The starting design is an antibody Fv that sits against a helix, a loop and neighbouring strands of a bacterial 4a-hydroxytetrahydrobiopterin dehydratase. All structures and effects on binding described here are computed predictions, not laboratory measurements.

The target sequence: MDKLTEEQINESMSSLPGWKHESGSIKKVFKTSSYPASMGFVTAIGGYCQKRNHHPDYILMKFKEVEVSFSTHSAGGITENDIEIARDLEKIPI

The starting design: VH: QVQLVQSGAEVKKPGASVKVSCKASGYTFANYALHWVRQAPGQGLEWMGYIHPKSRSTKYNEKFKGKATMTSDTSASTAYMELSSLRSDDTAVYYCARRALLPNSEEYWGQGTTVTVSS VL: DIVMTQSPSTLSASVGDRVTITCKASQSVLDFLAWYQQKPGKAPKLLISDATNLQSGVPSRFSGSGSGTEFTLTISSLQPDDFATYFCQQYYSSPLTFGQGTKLEIK

The predicted pose of the binder on its target:
Amino acid sequence: MDKLTEEQINESMSSLPGWKHESGSIKKVFKTSSYPASMGFVTAIGGYCQKRNHHPDYILMKFKEVEVSFSTHSAGGITENDIEIARDLEKIPI
Amino acid sequence: QVQLVQSGAEVKKPGASVKVSCKASGYTFANYALHWVRQAPGQGLEWMGYIHPKSRSTKYNEKFKGKATMTSDTSASTAYMELSSLRSDDTAVYYCARRALLPNSEEYWGQGTTVTVSS
Amino acid sequence: DIVMTQSPSTLSASVGDRVTITCKASQSVLDFLAWYQQKPGKAPKLLISDATNLQSGVPSRFSGSGSGTEFTLTISSLQPDDFATYFCQQYYSSPLTFGQGTKLEIK
């Protein structure tokens, strides 16, 4: 899986509201309605990532926030795998 | 140079349909989402949704589900928005845009298409 | 839906004035906030993205600040070309939403 150029990342992220490209990763902070909703969301994220065999740099759960960060370490940057998992996460109801 | 050129003004009667086009040039049409935004006379801007031509993925503002249908024709580098069952409050200018909400991206807007619905 | 509320709705000022337009979000949008300028009969023009990031070709007299729920657009020295309506827009979550607009009139 090839590393995306800056232009390719920008093209892909034009339809991913609330996502940022920072420090070689794409990131989003998801707001949730409650602590149980945050826990459920983290679990759903883990399930999708495991199914794709593509895992985040981290998942950070706060009381009503969940931050995720994705990159492809083997490519040294962002790949289509990172973009596709971001699109999957946008489908999870919260 | 990137351009988005929209179809001309339309005057319609209530109950009719209209299909607005947005022809893109100067970039790879399939690779960017195109957003639709409307502006009623003397009013602010309302985001209607987007279509990503390559994946044909769409996202609609719930307010416009059932009213608007967004499609694209990659071979013609053209996006379309069809409005059905027109009412007078659908009178507005409709814009297409290639959004650039990220660093080092440029944003482009069509010139707008005025749709007037009058009895 | 995240509601974006601008103030003031109308602002009268003279060439050379410093003007400030405020945008409040009904819930945090972090820094996913854009400012647009629109002149009569024209499409909106993006001025600022990510709350503070000035777009290429936009005069440096324009600046943005804020995060979370409260944001400002500042024009440091108003010019005749700045007569327009200004909109904020959040792009943190769908549906994307605009403020109601601020009409800037030159005295």
């Amino acid at each position: 899986m090839d590393k995306l150029t800056e232009e390719q990342i920008n093209e892909s992220m034009s339809s991913l509201p609330g996502w940022k490209h920072e420090s070689g990763s794409i990131k989003k902070v998801f707001k949730t309605s409650s602590y149980p909703a945050s826990m459920g969301f983290v679990t759903a994220i883990g399930g999708y990532c495991q199914k794709r065999n593509h895992h985040p740099d981290y998942i950070l759960m706060k009381f009503k926030e969940v931050e995720v960060s994705f990159s492809t370490h083997s490519a040294g940057g962002i790949t289509e795998n990172d973009i596709e998992i971001a699109r999957d996460l946008e489908k999870i109801p919260i | 140079q990137v351009q988005l050129v929209q179809s001309g003004a339309e005057v319609k009667k209530p109950g009719a349909s209209v299909k607005v086009s947005c022809k893109a040039s100067g970039y790879t049409f399939a690779n960017y989402a195109l957003h639709w935004v409307r502006q009623a006379p003397g009013q602010g801007l309302e985001w209607m949704g987007y279509i990503h031509p390559k994946s044909r993925s769409t996202k609609y503002n719930e307010k416009f589900k059932g009213k608007a249908t967004m499609t694209s024709d990659t071979s013609a580098s053209t996006a379309y928005m069809e409005l059905s069952s027109l009412r007078s409050d659908d009178t507005a200018v409709y814009y297409c845009a290639r959004r650039a909400l990220l660093p080092n991206s440029e944003e482009y807007w069509g010139q707008g298409t005025t749709v007037t619905v009058s009895s | 839906d995240i509601v974006m509320t601008q103030s003031p709705s109308t602002l009268s000022a003279s060439v050379g004035d410093r003007v400030t337009i405020t945008c409040k979000a009904s819930q945090s949008v972090l820094d996913f906030l854009a400012w647009y300028q629109q002149k009569p009969g024209k499409a909106p023009k993006l001025l600022i993205s990510d709350a503070t990031n000035l777009q290429s070709g936009v005069p440096s007299r324009f600046s943005g600040s804020g995060s979370g729920t409260e944001f400002t657009l500042t024009i440091s020295s108003l010019q005749p070309d700045d007569f327009a309506t200004y909109f904020c827009q959040q792009y943190y979550s769908s549906p994307l939403t605009f403020g109601q607009g601020t009409k800037l009139e030159i005295k």

Residues are numbered sequentially along each chain, not by an antibody scheme. Heavy-chain Asn31 and Tyr32 lie against target Glu11 on the helix, heavy-chain Leu102 rests on target Asn10 and Met13, and heavy-chain Tyr50 meets the following loop at Ser15. Further along, light-chain Phe32 covers target Gly18, Trp19 and Lys20, light-chain Asp31 forms a salt bridge with that lysine, and light-chain Tyr92 hydrogen-bonds to the backbone of target Val29 and Lys31.

What does heavy-chain S105D do in CDR-H3? It comes out far behind in the prediction. The serine only grazes target Asn10, and with aspartate the antibody cannot be placed reliably on the target. A charge may be hard to accommodate here, but there is no dependable structure to confirm that.

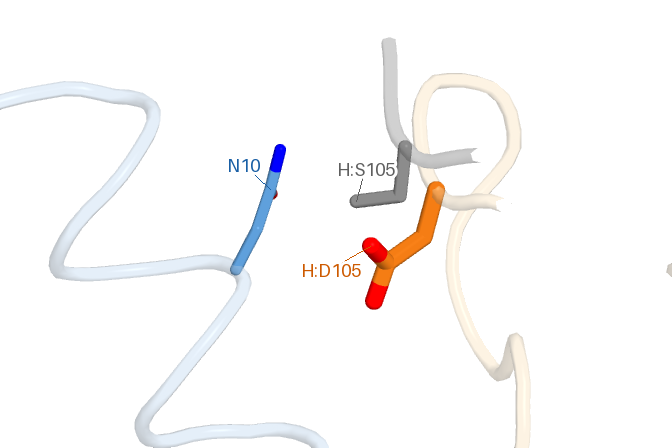
Heavy-chain S105D beside target Asn10, with the old side chain in gray, the new one in orange and the target in blue. Only one of the repeated predictions is pictured each time, with dashes for its possible hydrogen bonds; the text follows the consensus of the predictions, so the two can differ.

How does heavy-chain Y50P fare in CDR-H2? Predicted binding stays about level, and the substitution is not kept. Tyrosine lies against target Ser15 and hydrogen-bonds to its backbone, whereas proline hardly reaches it. Among several shifts elsewhere, heavy-chain His52 gains a hydrogen bond to target Glu11 and light-chain Leu96 meets target Pro17, which may offset the loss.

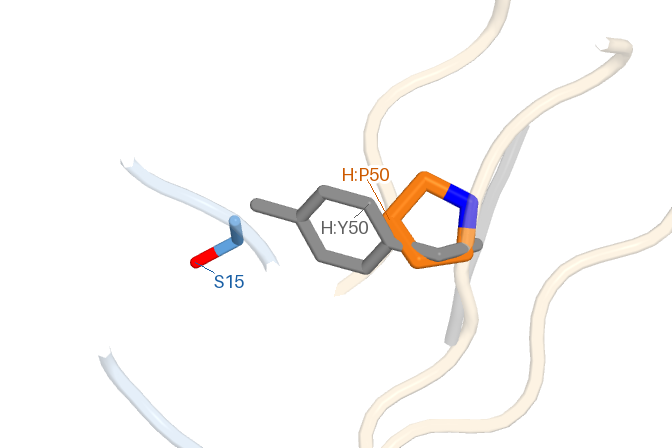
Heavy-chain Y50P near target Ser15, with the old binder laid onto the new pose.

What about light-chain S28A, in CDR-L1? This substitution is expected to hurt. The serine makes only glancing contact with target Lys31, yet the alanine variant has no trustworthy placement. So faint a contact does not explain the result.

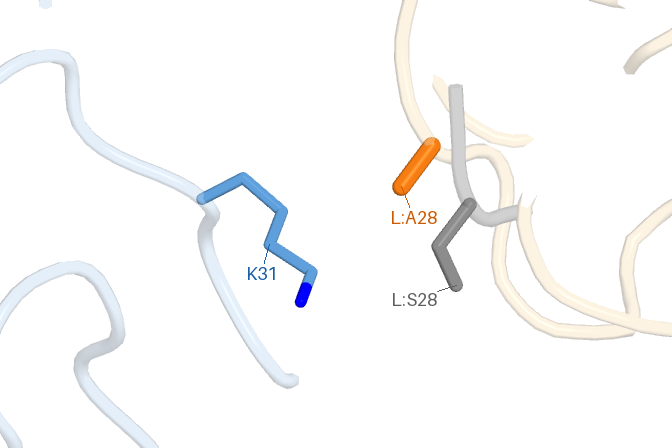
Light-chain S28A next to target Lys31.

What happens with heavy-chain L102G in CDR-H3? It is expected to reduce affinity sharply. Leucine presses against target Asn10 and Met13, and with glycine the binding arrangement becomes uncertain. Glycine removes a nonpolar side chain and makes a loop more flexible, and either effect could contribute.

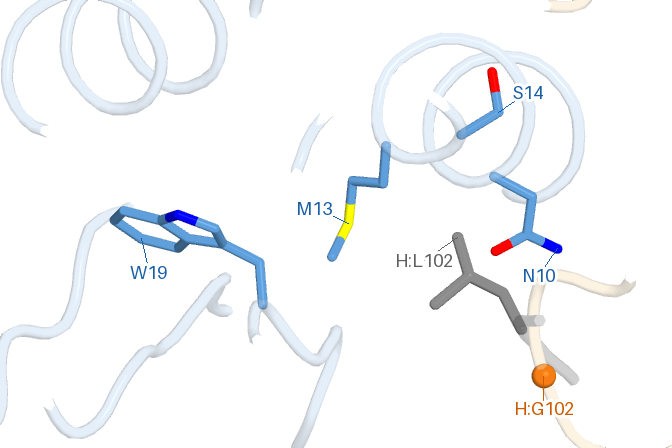
Heavy-chain L102G with target Asn10, Met13, Ser14 and Trp19.

Where does heavy-chain S55Y, in CDR-H2, leave the design? It comes out far ahead in the prediction and becomes the parent sequence, the one on which further substitutions are made. Serine has no lasting contact with the target. Tyrosine lays its ring against target Ser12, Ile83 and Arg87 and hydrogen-bonds to Ser12 and Glu80, so its reach and polar tip appear to let it bridge separate helices. Heavy-chain Ala33 also settles against target Ser15, and heavy-chain His35 bonds to the backbone of target Ser14.

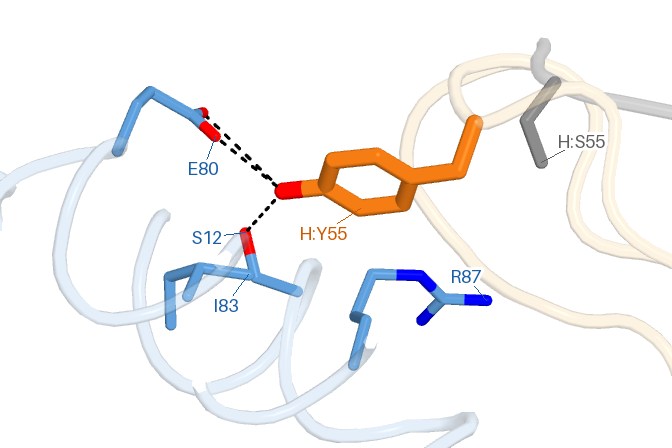
Heavy-chain S55Y among target Ser12, Glu80, Ile83 and Arg87.

What does the same exchange do in CDR-L3, as light-chain S94Y? It is expected to enhance affinity and is carried forward. Where serine just brushes target Pro17, tyrosine rests on Pro17 and Ser15 and hydrogen-bonds to the Ser15 backbone. Aromatic rings often sit well against proline, which may be the advantage here. Some contacts change hands: heavy-chain Tyr50 gives up its bond to that backbone, while heavy-chain Leu101 comes into contact with target Ser15.

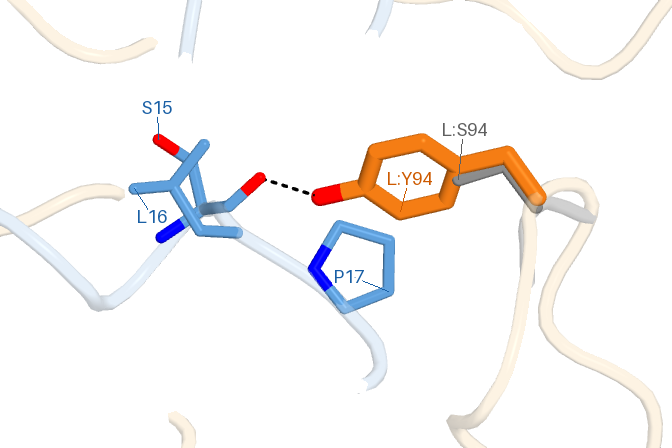
Light-chain S94Y alongside target Ser15, Leu16 and Pro17.

How do heavy-chain A33Q and H35E act together in CDR-H1? The pair falls far behind the parent sequence in the prediction. Ala33 fits against target Ser14 and Ser15, with a backbone hydrogen bond to Ser14, and His35 bonds to that residue's backbone. The variant yields no reliable complex. Crowding from glutamine or an unsatisfied charge on glutamate could be responsible, but this trial cannot separate them.

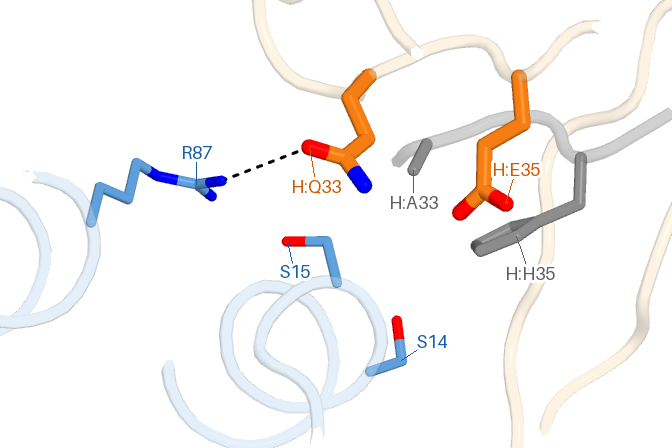
Heavy-chain A33Q and H35E with target Ser14, Ser15 and Arg87.

What if heavy-chain H35Q is paired with light-chain Y91Q in CDR-L3? Together they are expected to reduce affinity. The heavy-chain glutamine loses histidine's hydrogen bond to target Ser14. The light-chain glutamine keeps the bond to target Gly18, which runs between backbones and needs no particular side chain. Heavy-chain Leu101 and Leu102 also slip off target Ser15 and Met13, respectively, though other contacts form. Neither substitution can be blamed alone.

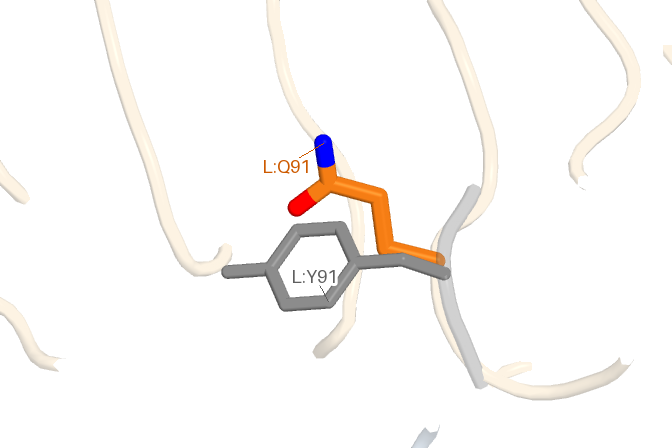
Light-chain Y91Q, with no target residue near enough to be drawn.

What is the effect of heavy-chain Y55F? The variant comes out behind in the prediction. Phenylalanine still lies against target Ser12, Ile83 and Arg87, but it cannot hydrogen-bond to Ser12 and Glu80, and heavy-chain Ser57 loses its bond to target Arg87 as well. Since the side chains differ only by a hydroxyl, that group probably supplies part of tyrosine's value.

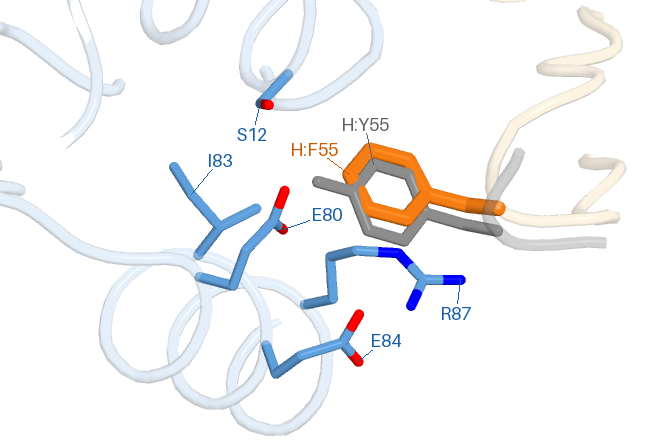
Heavy-chain Y55F with target Ser12, Glu80, Ile83, Glu84 and Arg87.

How does this patch take to arginine, through heavy-chain Y55R and S57R? The combination is expected to hurt. Arg55 keeps a hydrogen bond to target Ser12 and forms salt bridges with target Glu80 and Glu84, and Arg57 also pairs with Glu84. However, both new side chains sit near the positive charge of target Arg87, formerly the serine's hydrogen-bond partner, and heavy-chain Lys54 loses its salt bridge to target Glu80. Repulsion and the missing ring plausibly outweigh the new pairings.

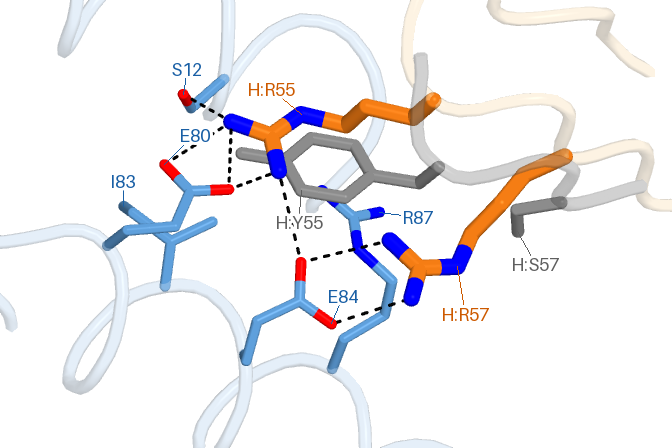
Heavy-chain Y55R and S57R with target Ser12, Glu80, Ile83, Glu84 and Arg87.

What comes of heavy-chain S57E in CDR-H2 with heavy-chain R99I in CDR-H3? This pair is expected to help, and both substitutions enter the parent sequence. Glutamate turns the hydrogen bond with target Arg87 into a salt bridge, while isoleucine, like the arginine before it, only skims target Ser14. Elsewhere, heavy-chain Leu101 reaches target Leu16 and heavy-chain Asn104 bonds to target Glu6, though heavy-chain Tyr55 leaves target Ile83. Charge pairing is an appealing explanation, but neither substitution is tested alone.

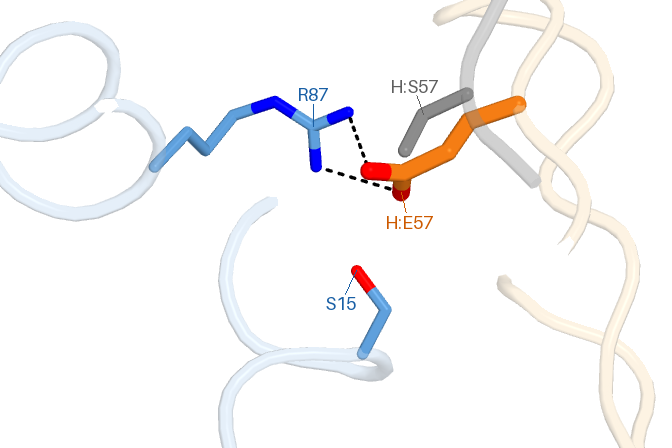
Heavy-chain S57E near target Ser15 and Arg87.

How does the design respond to heavy-chain N104Y in CDR-H3? The prediction is essentially unchanged, so the parent sequence stands. Asparagine's hydrogen bond to target Glu6 disappears, and tyrosine finds no consistent contact in its place. That bond therefore seems to contribute little, as is common where water can replace a polar partner.

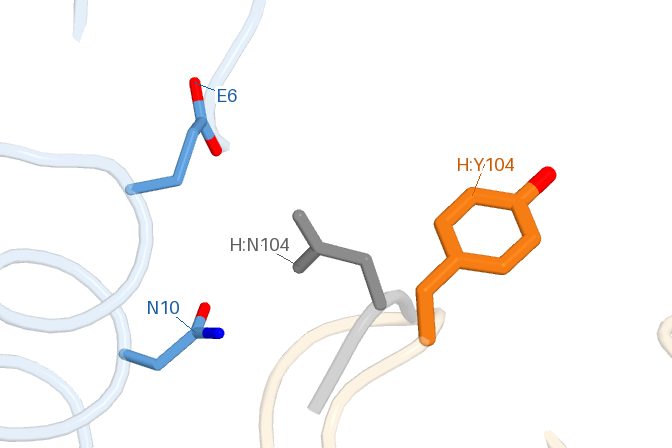
Heavy-chain N104Y beside target Glu6 and Asn10.

What follows from heavy-chain Y55S together with light-chain L30F in CDR-L1? Affinity is expected to fall. Phenylalanine retains leucine's contact with target Val29 and extends to Lys31 and Glu65. Serine, however, gives up tyrosine's hold on target Ser12, Glu80 and Arg87, and nearby heavy-chain His52 and Lys54 lose polar contacts too. The broader light-chain contact apparently cannot make up for the losses in CDR-H2.

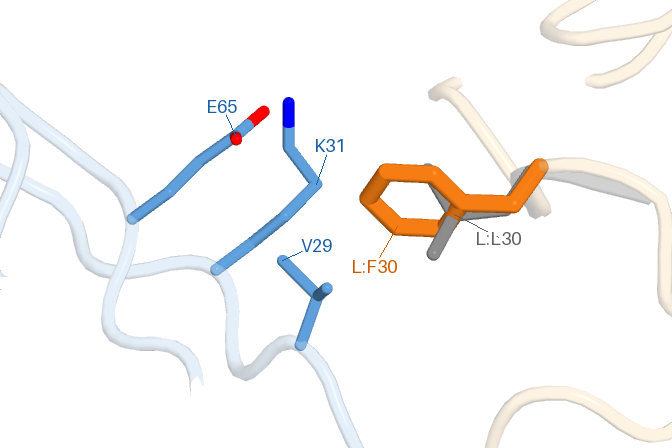
Light-chain L30F with target Val29, Lys31 and Glu65.

What does heavy-chain N31H do in CDR-H1? It draws roughly even in the prediction and is not adopted. Histidine lies against target Glu11 and hydrogen-bonds to it just as asparagine does, which suggests that either polar side chain can fill this role.

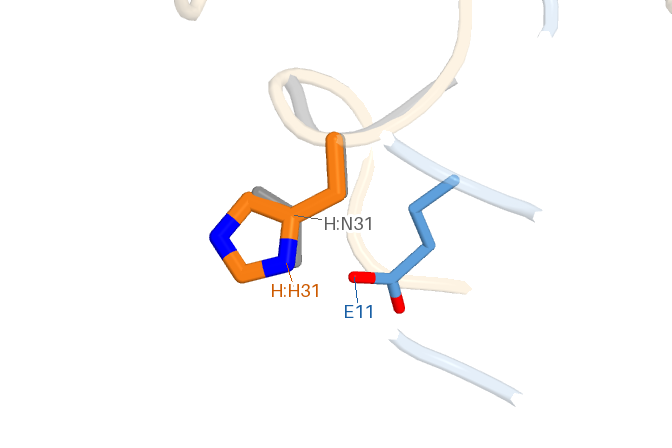
Heavy-chain N31H next to target Glu11.

How does light-chain S93E fare in CDR-L3? It is expected to make little difference, and serine stays. Both side chains make only marginal contact with target Pro17, so the added charge probably has little to attract or repel it.

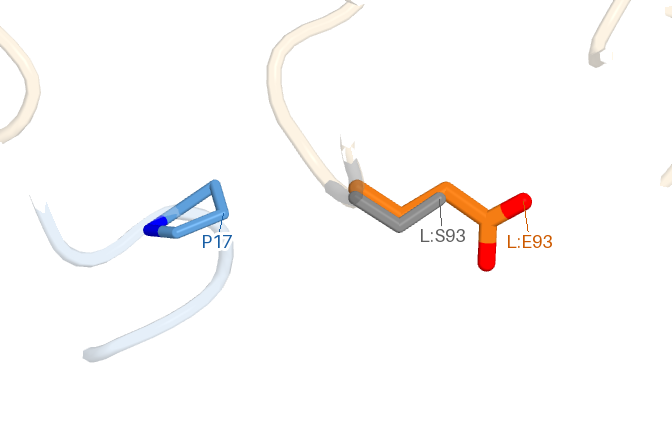
Light-chain S93E beside target Pro17.

What happens when heavy-chain L102S accompanies light-chain F32V in CDR-L1? The pair comes out behind in the prediction. Serine stays against target Met13 and adds a hydrogen bond to Asn10, but lacks leucine's contact with target Lys20. Valine reaches target Gly18, leaving Trp19 and Lys20 without the ring that covers them in the parent sequence. A new salt bridge from light-chain Asp50 to target Lys20 seems insufficient to replace the lost surface, though each substitution's share is unknown.

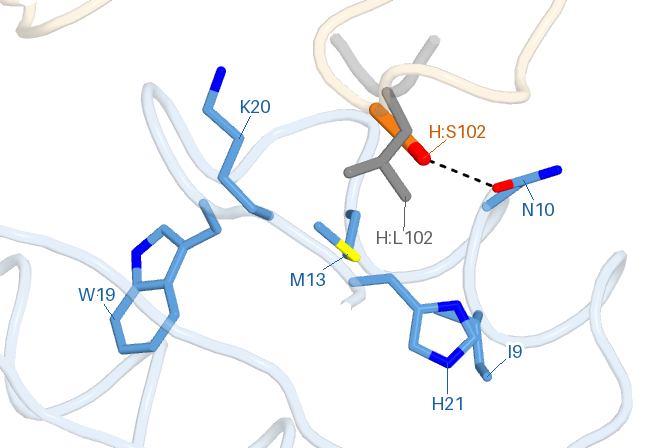
Heavy-chain L102S among target Ile9, Asn10, Met13, Trp19, Lys20 and His21.

The best design of the series carries heavy-chain S55Y, S57E and R99I with light-chain S94Y. It comes out far ahead of the starting design in the prediction, and its interface is modelled with confidence.

Its sequence: VH: QVQLVQSGAEVKKPGASVKVSCKASGYTFANYALHWVRQAPGQGLEWMGYIHPKYRETKYNEKFKGKATMTSDTSASTAYMELSSLRSDDTAVYYCARIALLPNSEEYWGQGTTVTVSS VL: DIVMTQSPSTLSASVGDRVTITCKASQSVLDFLAWYQQKPGKAPKLLISDATNLQSGVPSRFSGSGSGTEFTLTISSLQPDDFATYFCQQYYSYPLTFGQGTKLEIK

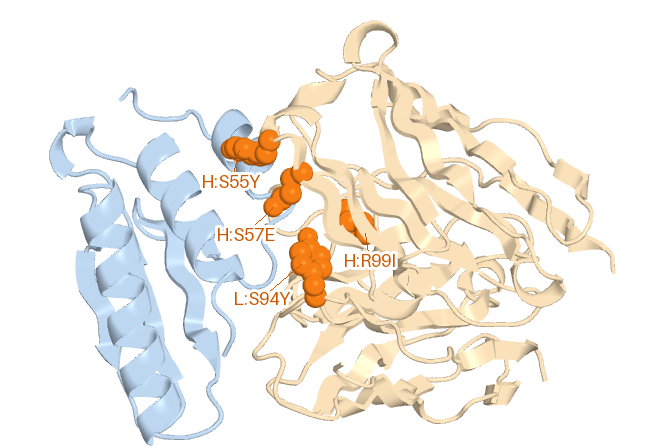
The whole final complex, with the target in pale blue, the binder in pale orange and the side chains that differ from the start as orange spheres.

Against this target, the predictions most clearly favor tyrosines that offer both a ring and a hydrogen bond. Heavy-chain Tyr55 spans target Ser12, Glu80 and Arg87, where even phenylalanine falls short, and light-chain Tyr94 covers the target loop at Ser15 and Pro17. They also favor an acidic residue at heavy-chain position 57, facing target Arg87, at least in company with heavy-chain Ile99.

Around these, the predictions favor keeping nonpolar bulk at heavy-chain Leu102 and, on the weaker evidence of paired substitutions, an aromatic ring at light-chain Phe32, with the small heavy-chain Ala33 and hydrogen-bonding His35 against target Ser14. Heavy-chain positions 31, 50 and 104 and light-chain position 93 tolerate the substitutions tried. The changes to avoid, by the same predictions, are adding positive charge beside target Arg87, shrinking the side chains over target Met13, Trp19 and Lys20, placing aspartate at heavy-chain position 105, and trading light-chain Ser28 for alanine.